The target was a DUF3791 domain-containing protein from the FCB group: MTDASKQILKSAKCARVIACISDMFHVSLQEATDIYYESETADLIDDGVADLHCRSDKYLATEIWAEYTEKTRSEN

The starting antibody Fv, numbered sequentially along each chain, was: VH: QVQLVQSGAEVKKPGSSVKVSCKASGGSSDVLHISWVRQAPGQGLEWMGSIITIIGEINYAQKFQGRVTITADESTSTAYMELSSLRSEDTAVYYCARMNLITGKHWGQGTLVTVSS VL: DIQMTQSPSSVSASVGDRVTITCRASQGINILVNWYQQKPGKAPKLLIYAASKLQSGVPSRFSGSGSGTDFTLTISSLQPEDFATYYCQQSSGHPTFGQGTKVEIK

This is the structural model for those sequences.
């Protein structure tokens, strides 16, 4: 598999997870994009840690959202 | 902040069942990822299973498969763990916890279940 | 399931000592390791997540290191409030815990 093909598959996965965050948690696509890229979980997915990219889009969206809500809640 | 509040202590006879509740508050009601972990007196921590309510994913530790049932009610933000066919070695403190992929910050206060005849 | 082998099972130490606790995973788990402190009658308290990241409010004398299969929790200068039992936990698969290390006053 070429490097370009791997990057296309990673980008498609990222877009689907962002769409899941937006749809499941009722935030705009821009908000979901910001949440995704600010998460430590997304870094692990992009680095291929423990084959996380093979887990469902909804599972990963849920993990990213949980991380986000713990950060925003703890800042009060 | 997320808080997990568990039901009170129980005394049970061998062969019966126990159902422990874990109510989550202060977090998003759209996300409930609850694990159940027990600790027998003087012993270590043992994961029993988990539920991710919004996607309906339930996982059980092999040791407890067939005896444990984990459920949740999203409308009340409450998870439940039921352990059947109780034995004396099931005497333990039962915790619920949010054990996410990279964090495990929030734990319930624990529920002591004592199994004695 | 991924087994976590924790050592030592207990440590007898004095205030000010450096304490090192190790965990070994039965297979590669990258950095997906948490460390907990537990005092009698209390729920576990998260100290370190993602192998080396310090949880908010945890004193900097606690540190974690490792990746792959070998992980270490270090207390650089033991304080009276640090006498407790410590557990490692992996989240690469179904969560599993090390058997615990009890840190006691010498």
């Amino acid at each position: 598999m070429t490097d370009a093909s791997k990057q296309i598959l990673k980008s498609a996965k990222c877009a689907r997870v962002i769409a899941c965050i937006s749809d499941m948690f009722h935030v705009s696509l821009q908000e979901a994009t910001d949440i995704y890229y600010e998460s430590e979980t997304a870094d692990l997915i992009d680095d291929g840690v423990a084959d996380l990219h093979c887990r469902s889009d909804k599972y990963l969206a849920t993990e990213i959202w949980a991380e986000y809500t713990e950060k925003t809640r703890s800042e009060n | 902040q997320v808080q997990l509040v568990q039901s009170g202590a129980e005394v049970k006879k061998p062969g019966s069942s126990v159902k422990v509740s874990c109510k989550a508050s202060g977090g998003s009601s759209d996300v409930l990822h609850i694990s159940w972990v027990r600790q027998a007196p003087g012993q270590g921590l043992e994961w029993m299973g988990s539920i991710i309510t919004i996607i309906g994913e339930i996982n059980y530790a092999q040791k407890f498969q067939g005896r444990v049932t984990i459920t949740a009610d999203e409308s009340t933000s409450t998870a439940y763990m039921e352990l059947s066919s109780l034995r004396s070695e099931d005497t333990a403190v039962y915790y619920c916890a949010r054990m996410n992929l990279i964090t495990g910050k929030h734990w319930g206060q624990g529920t002591l279940v004592t199994v004695s005849s | 399931d991924i087994q976590m082998t924790q050592s030592p099972s207990s440590v007898s130490a004095s205030v000010g000592d450096r304490v090192t606790i190790t965990c070994r995973a039965s297979q590669g788990i990258n950095i997906l390791v948490n460390w907990y402190q537990q005092k009698p009658g209390k729920a576990p308290k998260l100290l370190i997540y993602a192998a080396s990241k310090l949880q908010s409010g945890v004193p900097s004398r606690f540190s974690g290191s490792g990746s792959g299969t070998d992980f270490t929790l270090t207390i650089s200068s033991l304080q009276p409030e640090d006498f407790a039992t410590y557990y490692c936990q992996q989240s690469s698969g179904h969560p599993t815990f090390g058997q615990g290390t009890k840190v006691e006053i010498k």

All structures and outcomes were computed rather than measured, with each change judged from the predicted interface.

The first candidate combined VH valine 31 to isoleucine, VH isoleucine 102 to arginine and VL asparagine 30 to phenylalanine. The old residues rested against the target's Phe25, Glu40 and Val49, respectively. It ranked far worse than the starting design, which remained the template. No reliable binding arrangement emerged, so the loss could not be traced to any one change.

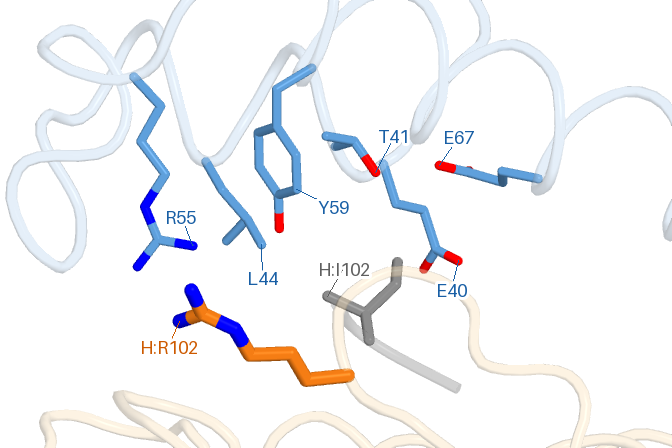
VH isoleucine 102 to arginine, overlaid on the template's pose near target Glu40, Leu44 and Tyr59, with the old side chain gray, the new one orange and target residues blue. The close-ups each come from a single predicted structure, whose polar contacts are dashed; the text counts only contacts that most of the models share.

Next came VH isoleucine 102 to leucine alone, at the CDR-H3 position beside target Glu40. The ranking was essentially unchanged, and the template stayed. Leucine kept that contact and also reached target Leu44, suggesting that either aliphatic shape could fit.

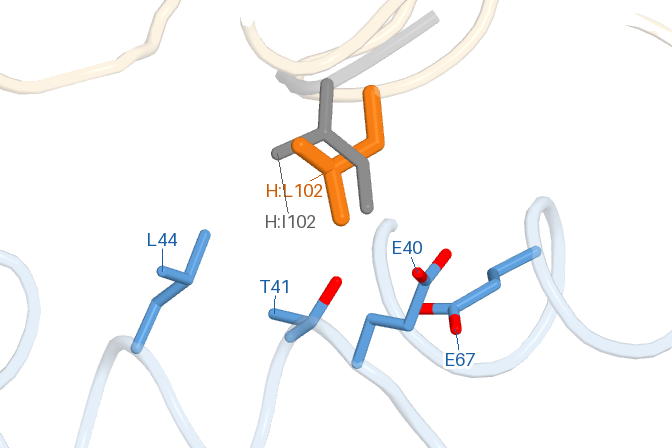
VH isoleucine 102 to leucine, with target Glu40, Thr41, Leu44 and Glu67.

Another candidate joined VH isoleucine 52 to valine, VL leucine 32 to lysine and VL tyrosine 49 to arginine. The isoleucine had touched target Tyr59, the leucine lay against Val49, and the tyrosine, a framework residue, hydrogen-bonded to Glu40. The predicted loss was large, and the complex could not be modelled with confidence. A charge beside hydrophobic target Val49 may have been costly, but the changes were not separated.

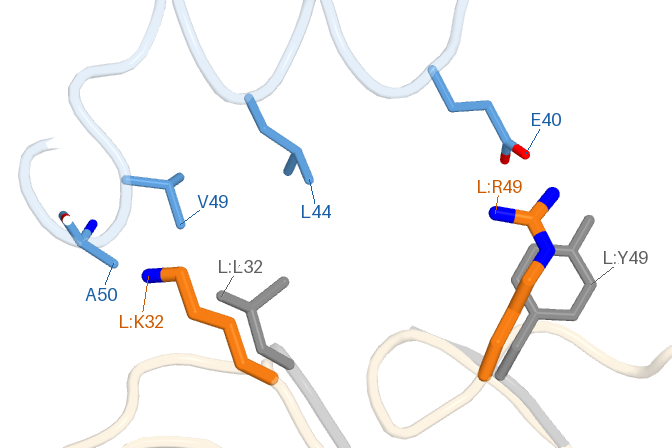
VL leucine 32 to lysine and tyrosine 49 to arginine, overlaid on the template's pose with target Glu40, Leu44, Val49 and Ala50.

VH arginine 98 to tyrosine altered a residue at the base of CDR-H3 that only grazed target Glu70. This ranked worse. Tyrosine found no lasting contact with the target. Arginine's positive charge may have suited the acidic neighbourhood, or it may have supported the loop.

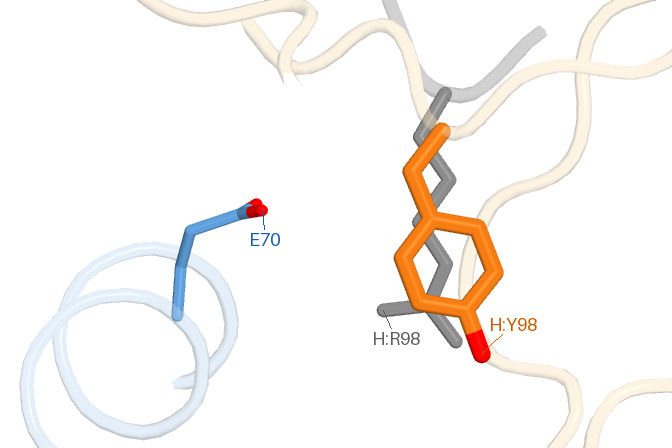
VH arginine 98 to tyrosine, with target Glu70.

VH isoleucine 102 to phenylalanine put an aromatic ring in place of the side chain touching target Glu40. A predicted loss followed. The ring lay against target Arg55 and Tyr59 instead, and although neighbouring residues gained contacts, the salt bridge from VL Lys53 to target Glu40 disappeared. The ring apparently fitted the original site poorly and shifted the pose.

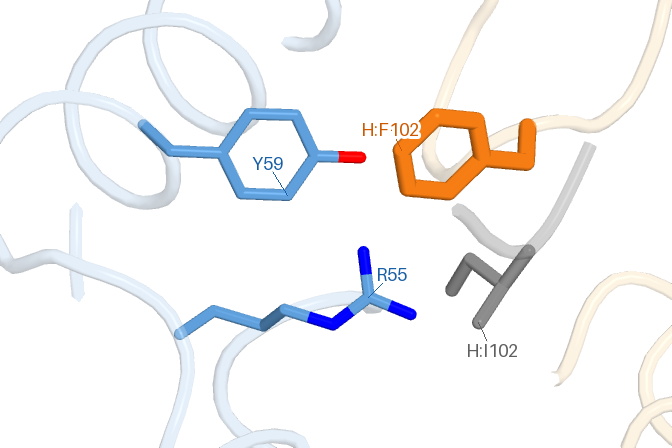
VH isoleucine 102 to phenylalanine, with target Arg55 and Tyr59 and the old binder overlaid on the new pose.

In CDR-L1, VL leucine 32 to phenylalanine enlarged a residue that sat against target Val49. The candidate ranked below the template, even though the ring kept Val49 and added target Ala50 and Leu52. Those contacts did not explain the loss, but they showed that touching more of the target need not help.

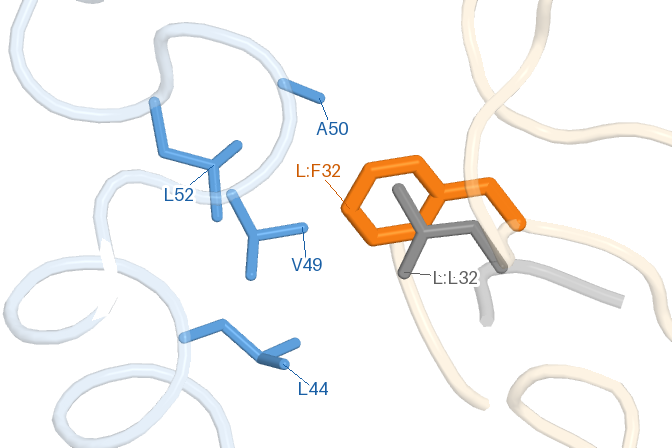
VL leucine 32 to phenylalanine, with target Leu44, Val49, Ala50 and Leu52.

VH serine 28 to tyrosine replaced a CDR-H1 residue that leaned on target Trp65 and hydrogen-bonded to it. There was no clear predicted gain or loss, and the template was retained. Tyrosine settled against target Thr69 and Arg73, apparently trading one modest interaction for another of similar value.

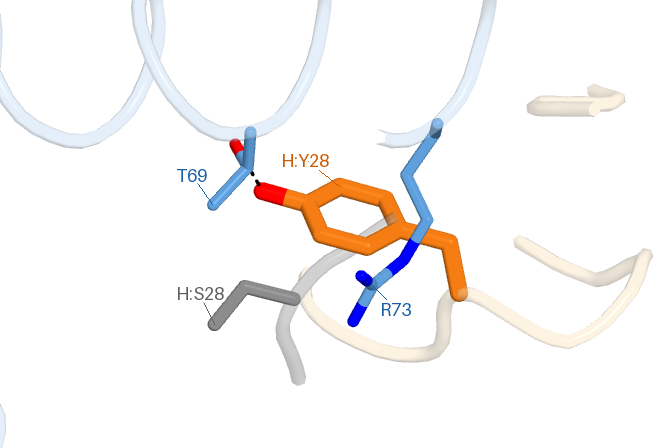
VH serine 28 to tyrosine, with target Thr69 and Arg73 and the old binder overlaid on the new pose.

VH isoleucine 102 to threonine kept the branched shape next to target Glu40 but made it smaller and polar. It ranked far worse. Threonine merely brushed target Tyr59, and VL Lys53 again lost its salt bridge to Glu40. Branching alone seemed insufficient without the hydrocarbon bulk of isoleucine or leucine.

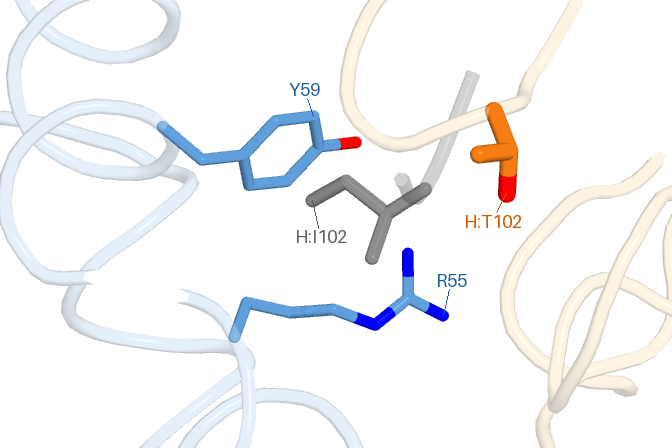
VH isoleucine 102 to threonine, with target Arg55 and Tyr59 and the old binder overlaid on the new pose.

VL asparagine 30 to aspartate introduced a negative charge, with little difference in shape, where CDR-L1 met target Val49. This ranked better and became the template. Aspartate kept Val49, added target Ala50 and hydrogen-bonded to its backbone, while VL Ile31 and Leu32 gained contacts with the same loop. A carboxylate is a good acceptor for a backbone NH, and that bond probably helped seat the two loops together.

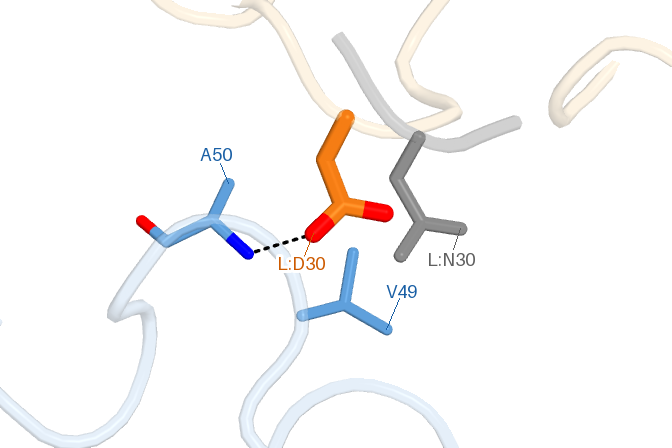
VL asparagine 30 to aspartate, with target Val49 and Ala50.

On that template, VL tyrosine 49 to glutamate removed a ring that lay against target Glu40 and hydrogen-bonded to it. The result was a predicted loss. The new carboxylate sat close to that of Glu40, so a favorable pairing had probably given way to repulsion.

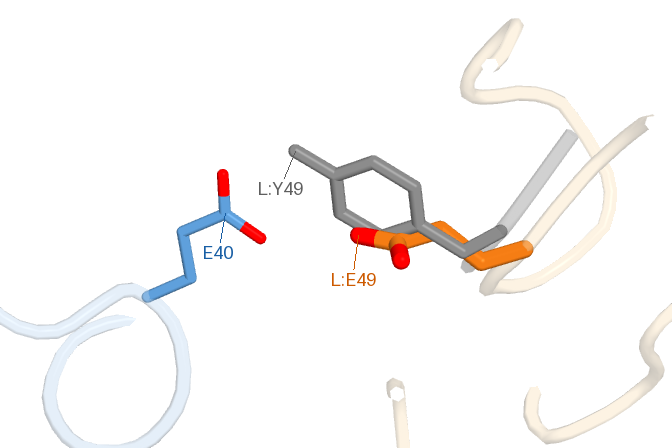
VL tyrosine 49 to glutamate, with target Glu40.

The next candidate carried VH glycine 27 to tyrosine, VH asparagine 100 to serine and VL leucine 32 to valine. The glycine's backbone had hydrogen-bonded to target Arg73, the asparagine skimmed the helix from Glu63 to Glu70, and the leucine covered Val49 and Ala50. It ranked worse. All the new residues made only faint contact, and VH Ile52 and His106 lost touch with target Thr62 and Glu70, respectively. The interface seemed to have loosened, with no single change clearly responsible.

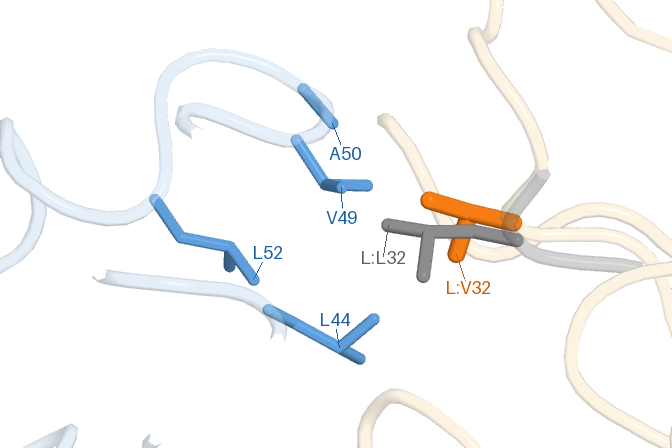
VL leucine 32 to valine, with target Leu44, Val49, Ala50 and Leu52.

VH isoleucine 102 to serine trimmed a side chain that, in this template, touched target Glu40 and Leu44. This candidate also ranked worse. Serine only grazed target Tyr59, and VH Leu101 exchanged target Leu52 for Thr41. New hydrogen bonds from VH Asn100 to target Glu63 apparently could not make up for the missing aliphatic bulk.

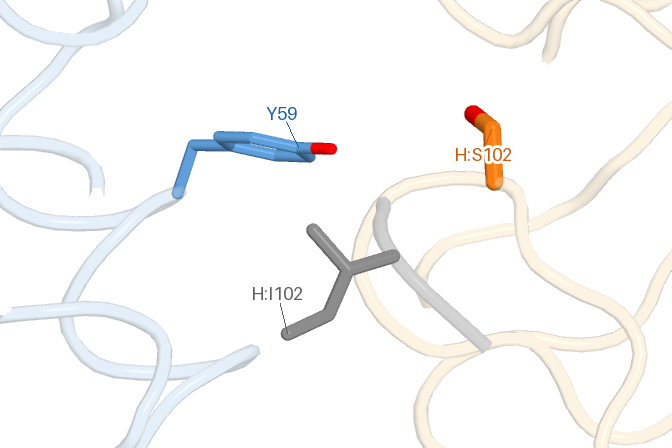
VH isoleucine 102 to serine, with target Tyr59 and the old binder overlaid on the new pose.

VH serine 28 to alanine was then combined with VH isoleucine 52 to tryptophan and VL leucine 32 to phenylalanine. The serine now hardly reached target Arg73, the isoleucine rested on Tyr59 and Thr62, and the leucine on Val49 and Ala50. A large predicted loss resulted. Tryptophan kept the same partners and phenylalanine added target Leu44 and Leu52, but VH His33 lost its hydrogen bond to target Glu63, and VH Ile55 and Ile102 lost packing. The rings may have crowded their neighbours, though only phenylalanine had been unfavorable in isolation.

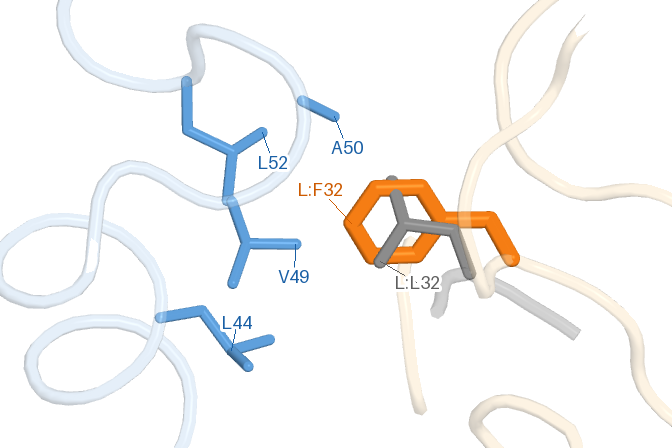
VL leucine 32 to phenylalanine, with target Leu44, Val49, Ala50 and Leu52.

A further candidate brought together VH leucine 32 to proline, VH asparagine 100 to glycine and VL serine 92 to leucine. The leucine had no consistent target contact, the asparagine lightly touched target Glu63, Ala66, Glu67 and Glu70, and the serine's backbone hydrogen-bonded to Arg55. The combination gave a predicted gain and became the template. Proline stayed off the target, glycine just brushed Glu63, and VL Leu92 kept the backbone bond.

The new contacts lay elsewhere in CDR-H3, with VH Leu101 reaching target Tyr59 and VH Thr103 meeting Glu67 and Glu70. Meanwhile, the bond from VH His33 to target Glu63 and some CDR-H2 packing were lost. Glycine may have let CDR-H3 settle closer, and proline may have stiffened CDR-H1, but no change could be credited alone.

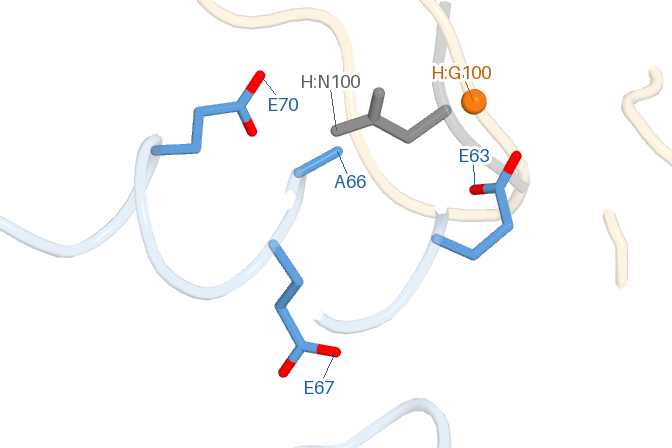
VH asparagine 100 to glycine, with target Glu63, Ala66, Glu67 and Glu70.

VH isoleucine 102 to leucine was then tried with VL serine 91 to threonine and VL leucine 92 to alanine. The isoleucine touched target Glu40, the serine had no regular partner, and the leucine's backbone bonded to target Arg55. This ranked worse and was not kept. VH Leu102 added target Thr41 and Leu44, VL Thr91 stayed clear of the target, and VL Ala92 preserved the backbone bond. VH His33 and Ile52 regained their earlier contacts, but VH Leu101 lost target Tyr59 and VH Lys105 lost its packing on Glu70. Since leucine at VH 102 had been neutral earlier, suspicion fell tentatively on the VL changes.

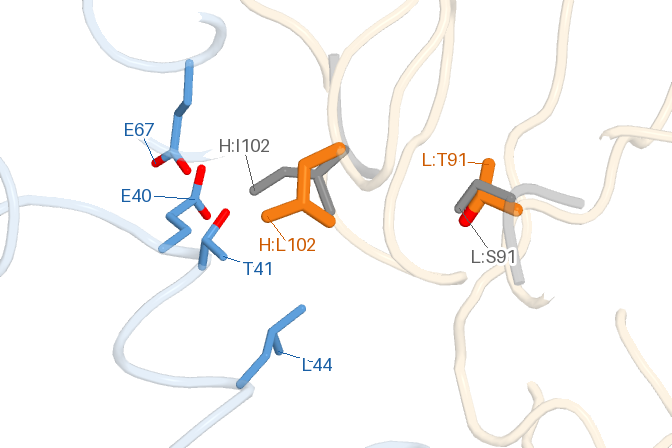
VH isoleucine 102 to leucine and VL serine 91 to threonine, with target Glu40, Thr41, Leu44 and Glu67.

The best design therefore carried VH Pro32 and Gly100 with VL Asp30 and Leu92. It ranked far better than the start and had a confidently predicted interface: VH: QVQLVQSGAEVKKPGSSVKVSCKASGGSSDVPHISWVRQAPGQGLEWMGSIITIIGEINYAQKFQGRVTITADESTSTAYMELSSLRSEDTAVYYCARMGLITGKHWGQGTLVTVSS VL: DIQMTQSPSSVSASVGDRVTITCRASQGIDILVNWYQQKPGKAPKLLIYAASKLQSGVPSRFSGSGSGTDFTLTISSLQPEDFATYYCQQSLGHPTFGQGTKVEIK

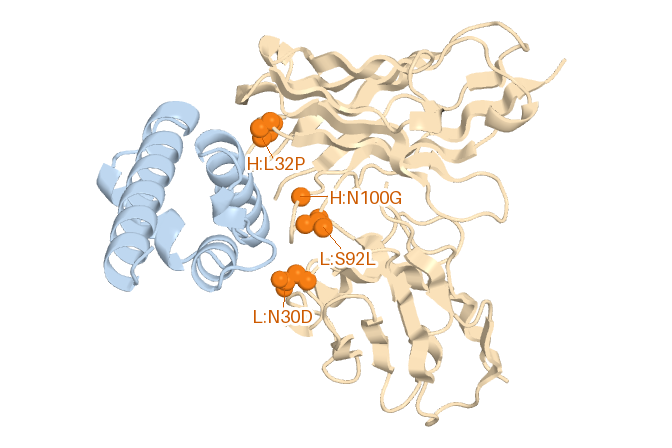
The final complex, with the target pale blue, the binder pale orange and side chains that differ from the start as orange spheres.

The predictions favored a binder that laid CDR-H3 closely along the target's helices. VH Leu101 sat against target Leu52, Tyr59 and Glu63, VH residues 103 to 106 gathered around Glu70, and VH Arg98 hydrogen-bonded to Thr69. VH 102 needed a medium aliphatic side chain, isoleucine or leucine, beside target Glu40, while the CDR-H2 isoleucines covered Met24, Phe25, Lys58 and Thr62.

In VL, they favored aspartate at 30 for the backbone of target Ala50, leucine at 32 against Val49 and Ala50, and tyrosine at 49 for Glu40, with the backbone of residue 92 bonded to Arg55. VH Pro32, VH Gly100 and VL Leu92 were supported only as a set. The predictions argued against small polar residues or phenylalanine at VH 102, phenylalanine at VL 32, tyrosine at VH 98, and a negative charge at VL 49 facing target Glu40.